A minibinder against the D-alanyl carrier protein of Arachnia

The target, D-alanyl carrier protein from Arachnia: MKAKVSSLLVGVCGTEEILAEPDLDLFEAGLMDSMGFVELLYGLETELDVVISPTEVDRDDVSTLNKIVALVSERS

The starting binder, 74 residues long: SPERAALYARENSAAFRRLVRFITGQLRREVRALRAAGSEEEAERELRRFLDWMREEIGVSPETLRRVEREALA

Folding the sequences together gives this model.
Amino acid sequence: MKAKVSSLLVGVCGTEEILAEPDLDLFEAGLMDSMGFVELLYGLETELDVVISPTEVDRDDVSTLNKIVALVSERS
Amino acid sequence: SPERAALYARENSAAFRRLVRFITGQLRREVRALRAAGSEEEAERELRRFLDWMREEIGVSPETLRRVEREALA
Repeated sequence: MKAKVSSLLVGVCGTEEILAEPDLDLFEAGLMDSMGFVELLYGLETELDVVISPTEVDRDDVSTLNKIVALVSERS
Repeated sequence: SPERAALYARENSAAFRRLVRFITGQLRREVRALRAAGSEEEAERELRRFLDWMREEIGVSPETLRRVEREALA
């Protein structure tokens, strides 16, 4: 689960450096924007069968690798 | 304007259309579930919140917003 989520997020952000910084704010760092987040949600549904609506969560709830992994774990 | 032309060019891309179709489908399912539960007021609030989010965060065109709303309510 965590490995798959991390792999998707590396693809969305375009860098593996996020793996070493799991609490880095991805929006503030410029590594993910709203379209990138939608791309992540698409991958979560198509590859992991996890459905998360973009309005179901606030931006702060999904701002880091650790938060995204926790959210996906809750919904799987 | 160059900004509006860039917006329309983005919205014609297959990748953008795929992602918009994806989130519209999610919205439609959520609205239908709320209505089925008798939560009409919540369905309307969620619809408005979703469309506001698309306008403010993604910056989609008014034409796209109208289409998304129509499809989510279908």

The site on the target centres on the largely nonpolar side chains of Met35, Val38, Leu41, Tyr42 and Pro54. Around them lie the hydroxyl groups of Ser34 and Thr55, the charges of Glu39, Glu45 and Arg59, and a loop running from Val51 to Ser53. The binder meets this surface with two helices. Helix 1 follows the target from Met35 to Glu45, while helix 2 covers Pro54 and Thr55 and reaches Ser34 and Arg59.

All structures and outcomes here are computed rather than measured, each effect coming from a comparison of predicted interfaces. Every variant is built on the current lead, the best design up to that point.

1. Ile23 to Leu alters a helix 1 residue that only grazes the target's Val38. The change is predicted to help binding greatly. Leu23 rests against Val38, probably because moving the branch one carbon away from the backbone gives a better fit, and leucine also tends to suit a helix better. This variant becomes the current lead.

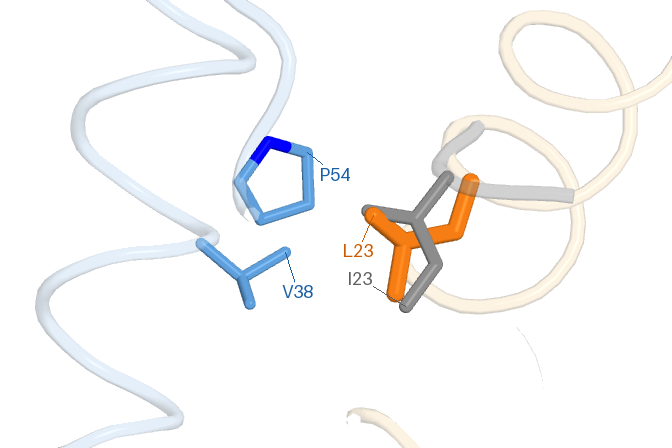
Ile23 to Leu beside target Val38 and Pro54, with the old side chain in gray, the new one in orange and target residues in blue. These views use one predicted model apiece and draw its polar contacts as dashes; the discussion ignores those that don't recur across predictions.

2. Trp53 to Phe shrinks a helix 2 ring that covers the target's Val38, Pro54 and Thr55. The modelled interface is plausibly about as stable as before. Phe53 keeps Val38 and Pro54 but leaves Thr55, while binder Leu23 and Gln26 pick up target Pro54 and Val51, respectively. A single ring appears sufficient here, but the edit is not carried forward.

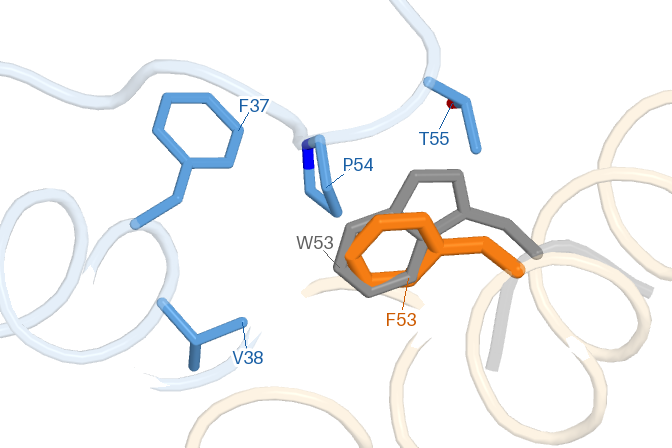
Trp53 to Phe, with target Phe37, Val38, Pro54 and Thr55.

3. Phe22 to Trp is paired with Trp53 to Phe. In the current lead, Phe22 of helix 1 sits among target Val38, Leu41, Tyr42 and Glu45, and Trp53 covers Val38, Pro54 and Thr55. Following these edits, the binder is expected to bind more weakly. Phe53 contacts target Phe37, Val38 and Pro54, and Trp22 hydrogen-bonds to Glu45. However, binder Arg29 loses its salt bridge to Glu45, and Gln26 its hydrogen bond to the target's Ile52 backbone. These losses may outweigh the gains, and neither edit is kept.

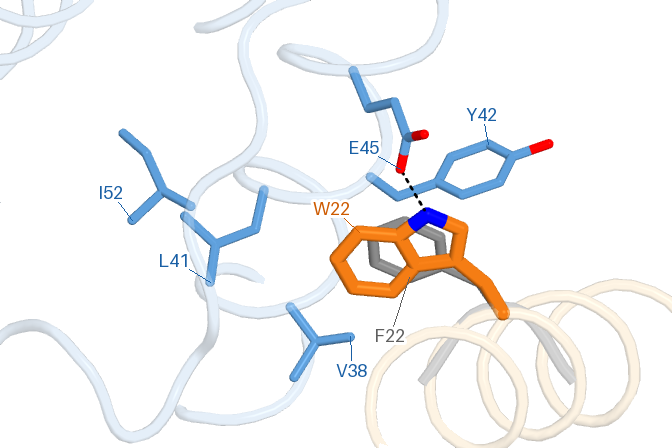
Phe22 to Trp in the paired variant, with target Val38, Leu41, Tyr42, Glu45 and Ile52.

4. Phe22 to Trp now comes alone, enlarging the ring that meets target Val38, Leu41, Tyr42 and Glu45. By prediction, the edit leaves the binder holding the target less tightly. The indole again bonds to Glu45, and it trades Val38 for Pro54. The same links from binder Gln26 and Arg29 disappear, suggesting that the larger ring is enough to unsettle its polar neighbours. Phe22 stays.

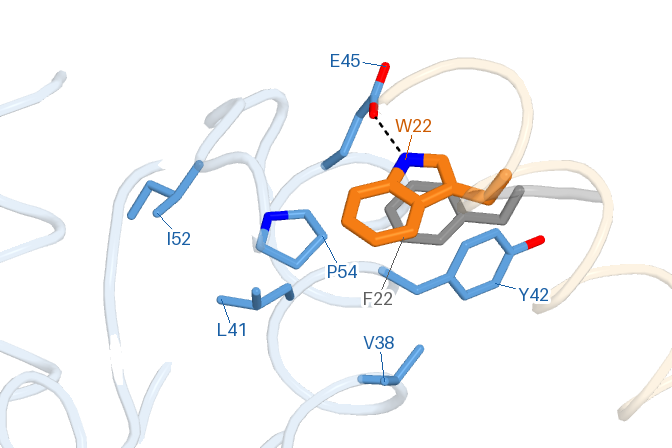
Phe22 to Trp alone, with target Val38, Leu41, Tyr42, Glu45, Ile52 and Pro54.

5. Phe16 to Tyr and Arg18 to Ala alter helix 1 residues that lie against target Met35 and Tyr42, respectively. With both in place, the binder is predicted to underperform the current lead. Tyr16 still meets Met35, whereas Ala18 has no lasting contact. Uncovering Tyr42 could explain the result, but a cost from the added hydroxyl cannot be excluded. Both edits are set aside.

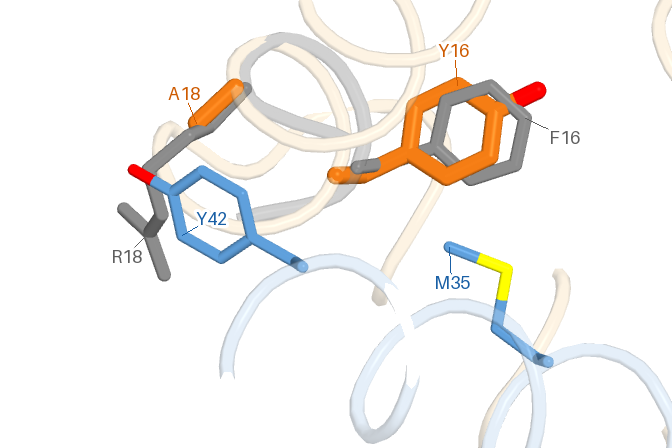
Phe16 to Tyr and Arg18 to Ala, with target Met35 and Tyr42.

6. Phe22 to Leu puts a smaller, aliphatic side chain where the ring meets target Val38, Leu41, Tyr42 and Glu45. The change is predicted to hurt binding severely. The binder cannot be placed reliably on the target, so there are no new contacts to interpret. Hydrophobicity alone seems insufficient at this position, and the current lead stands.

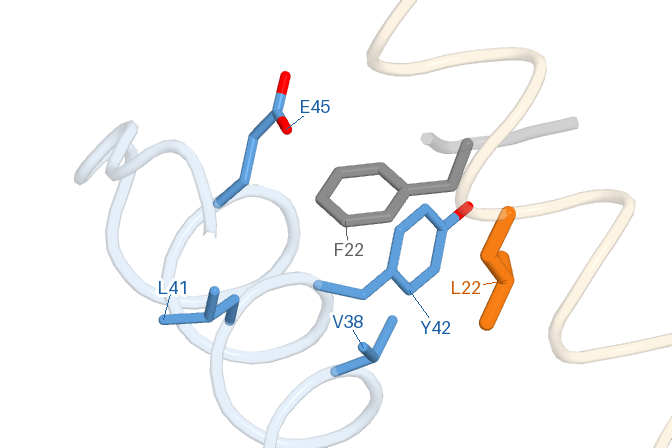
Phe22 to Leu, with target Val38, Leu41, Tyr42 and Glu45.

7. Gln26 to Phe replaces the helix 1 amide that hydrogen-bonds to the backbone of target Ile52. The modelled interface after this edit is much less stable. The ring spreads over target Val51, Ile52, Ser53 and Pro54, but binder Arg29 parts from Glu45, and binder Glu46 and Arg49 both lose their hydrogen bonds to Thr55. Added nonpolar contact apparently cannot repay the lost polar links, and Gln26 is retained.

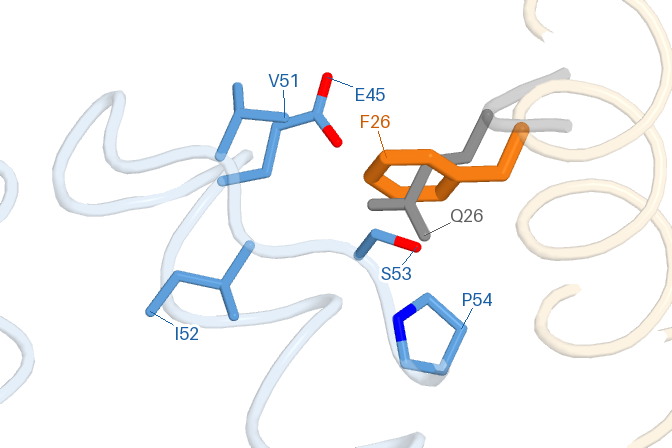
Gln26 to Phe, with target Glu45, Val51, Ile52, Ser53 and Pro54.

8. Glu46 to Ser shortens a helix 2 residue that hydrogen-bonds to target Thr55. Following the edit, the binder is expected to bind about as strongly as before. Ser46 makes no persistent contact, and binder Arg49 also releases the Thr55 backbone. These bonds probably contribute little, as is common where water can substitute for a partner. The current lead is unchanged.

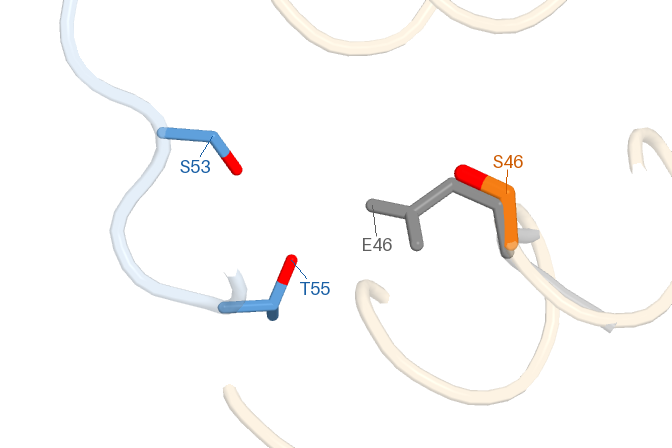
Glu46 to Ser, with target Ser53 and Thr55.

9. Phe50 to Met exchanges a helix 2 ring, which rests on target Pro54 and Thr55, for a flexible thioether chain. In the prediction, this leaves the binder gripping the target more tightly. Met50 keeps both partners. Elsewhere, binder Leu23 reaches Pro54, Trp53 reaches Ser34 and Gln26 bonds to Glu45, although Glu46 lets go of Thr55. A pliable side chain may allow both helices to settle more closely. Met50 joins Leu23 in the current lead.

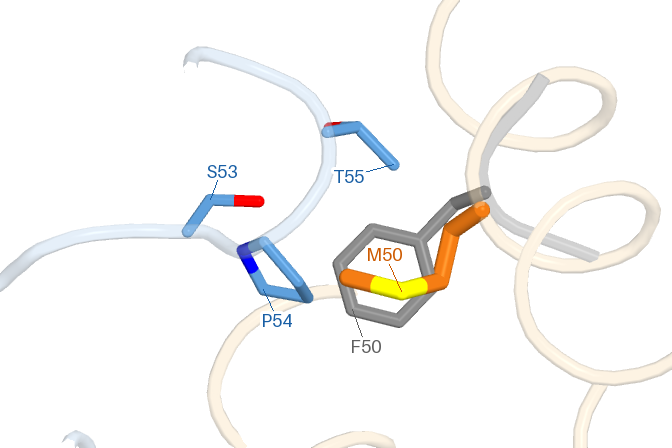
Phe50 to Met, with target Ser53, Pro54 and Thr55.

10. Phe22 to Trp is made alongside the new Met50, with the original ring still touching target Val38, Leu41, Tyr42 and Glu45. With tryptophan in place, the binder is predicted to fall far below the current lead. Trp22 adds Pro54 and a hydrogen bond to Glu45, but binder Gln26 again loses Ile52, Arg29 loses Glu45, and Arg18 leaves Tyr42. The extra bulk seems to displace useful interactions, and the edit is dropped.

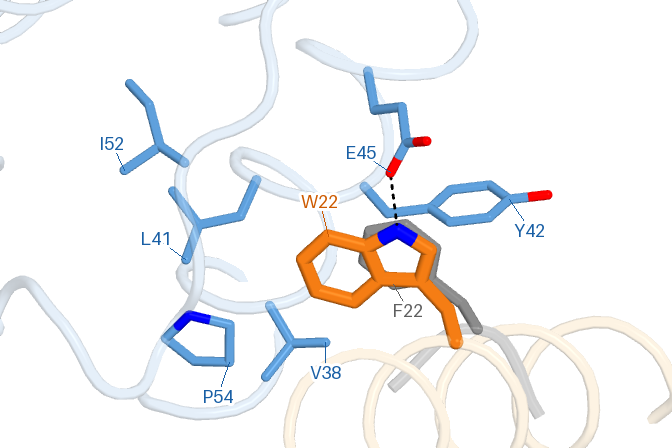
Phe22 to Trp in the Met50 design, with target Val38, Leu41, Tyr42, Glu45, Ile52 and Pro54.

11. Phe22 to Leu and Leu23 to Phe swap two neighbours, the first touching target Val38, Leu41, Tyr42 and Glu45, the second Val38 and Pro54. The swap is computed to hurt binding badly. No dependable bound arrangement emerges, so contacts offer no explanation. Since Leu22 also fares poorly alone, a ring one position along appears unable to stand in for Phe22. Neither edit is kept.

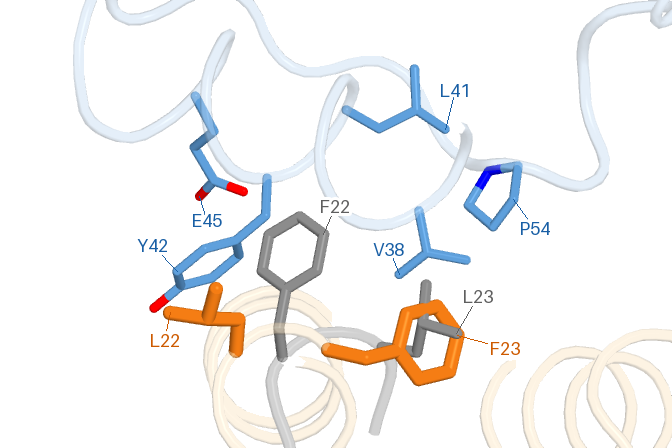
Phe22 to Leu and Leu23 to Phe, with target Val38, Leu41, Tyr42, Glu45 and Pro54.

12. Arg18 to Trp places an indole where arginine leans on target Tyr42. The resulting interface is predicted to be far less stable. Trp18 contacts target Val38, Leu41, Tyr42 and Pro54 and bonds to Glu45, largely the surface that binder Phe22 uses. Meanwhile, binder Leu19 loses Glu39 and Tyr42, and Phe22 loses Glu45. The indole probably draws helix 1 out of position, and Arg18 stays.

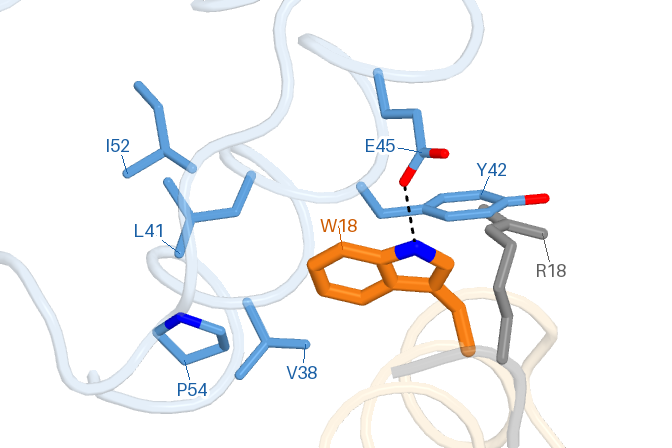
Arg18 to Trp, with the old binder overlaid on the new pose, beside target Val38, Leu41, Tyr42, Glu45, Ile52 and Pro54.

13. Ala15 to Arg accompanies Trp53 to Phe. Ala15, in helix 1, has no regular partner, while Trp53 touches target Ser34, Val38, Pro54 and Thr55. Following these edits, the binder is expected to bind more strongly. Arg15 lies along target Met35 and forms a salt bridge with Glu39, Phe53 retains Val38 and Pro54, and binder Glu46 regains Thr55. Arginine's long stem and charged tip plausibly suit that patch, and Phe53 alone is neutral on an earlier lead, but no variant isolates Arg15. Both edits enter the current lead.

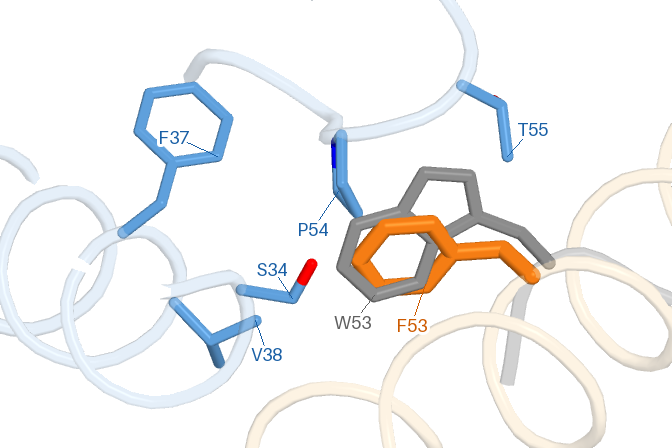
Trp53 to Phe, with target Ser34, Phe37, Val38, Pro54 and Thr55.

14. Arg18 to Ala is combined with Glu46 to Val. Arg18 now pairs with target Glu39 as well as touching Tyr42, and Glu46 bonds to Thr55. With these edits in place, the binder underperforms the current lead in the prediction. Neither new residue holds a contact, though binder Phe53 gains Thr55. The earlier tolerance of Ser46 hints that losing arginine matters more, but valine's poor fit to helices may also count. Both edits are discarded.

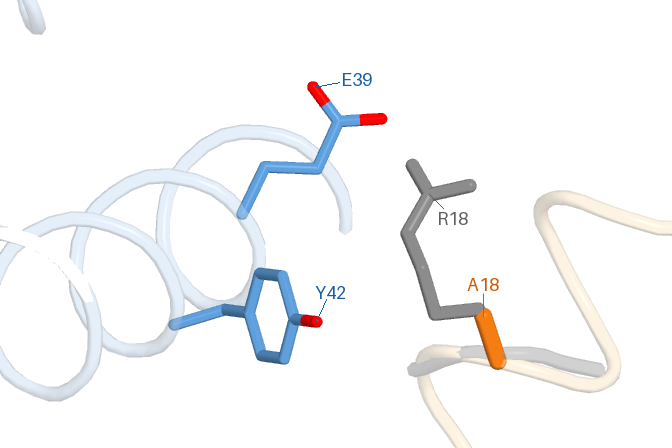
Arg18 to Ala, with target Glu39 and Tyr42.

15. Phe22 to Ser substitutes a small polar group for the ring among target Val38, Leu41, Tyr42 and Glu45. The edit is predicted to leave the binder attached far less tightly. Ser22 reaches only Tyr42, and binder Gln26 loses its bonds to both Glu45 and the Ile52 backbone. The ring probably helps position that neighbour besides burying nonpolar surface. The current lead keeps Phe22.

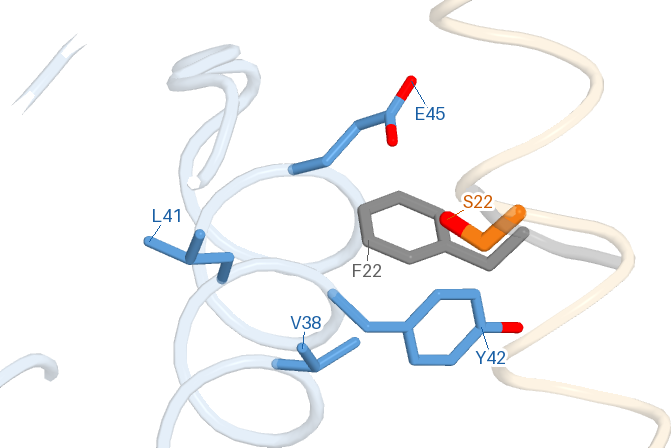
Phe22 to Ser, with target Val38, Leu41, Tyr42 and Glu45.

16. Leu23 to Pro alters the helix 1 residue that spans target Val38 and Pro54. The change is predicted to hurt binding greatly. Pro23 scarcely reaches Val38, binder Phe22 loses Val38, and binder Ile58 loses Ser34. Proline lacks a backbone amide hydrogen and probably distorts the helix as well as leaving a gap. The edit is not kept.

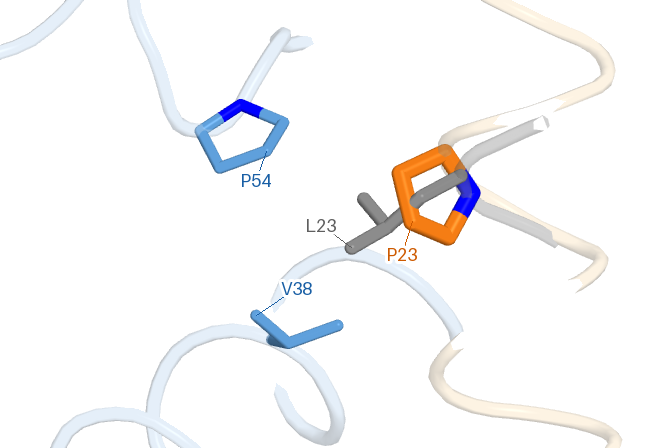
Leu23 to Pro, with target Val38 and Pro54.

The best design overall is variant 13, which carries Ala15 to Arg, Ile23 to Leu, Phe50 to Met and Trp53 to Phe. It ranks far above the starting binder, and its interface is predicted with confidence.

Its sequence: SPERAALYARENSARFRRLVRFLTGQLRREVRALRAAGSEEEAERELRRMLDFMREEIGVSPETLRRVEREALA

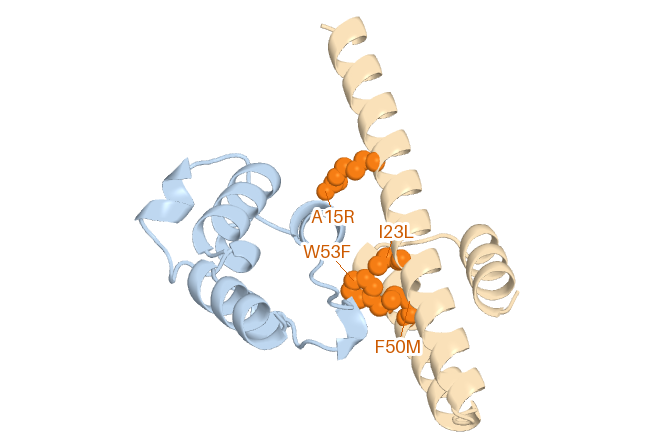
The whole final complex, with the target in pale blue, the binder in pale orange and the side chains that differ from the start as orange spheres.

The predictions favor a binder with a closely fitted nonpolar centre. Binder position 22 calls for phenylalanine against target Val38, Leu41, Tyr42 and Glu45, since tryptophan, leucine and serine all rank lower. Position 23 prefers leucine over target Val38 and Pro54. On helix 2, methionine at 50 suits target Pro54 and Thr55 better than phenylalanine, while 53 accepts either phenylalanine or tryptophan. Binder Phe16, Leu19 and Ile58 cover target Met35, and Glu57 links to Ser34 and Arg59, though their individual worth is untested.

Around this centre, the favored design answers the target's acids with long polar side chains: arginines at 15 and 18 for Glu39, and Gln26 and Arg29 for Glu45, with Gln26 also holding the Ile52 backbone. Hydrogen bonds to target Thr55 appear more dispensable. The predictions argue against proline at binder position 23, tryptophan at 18 or 22, and phenylalanine at 26. On this surface, a bulky side chain that gains contacts by displacing those of its neighbours tends to be a poor trade.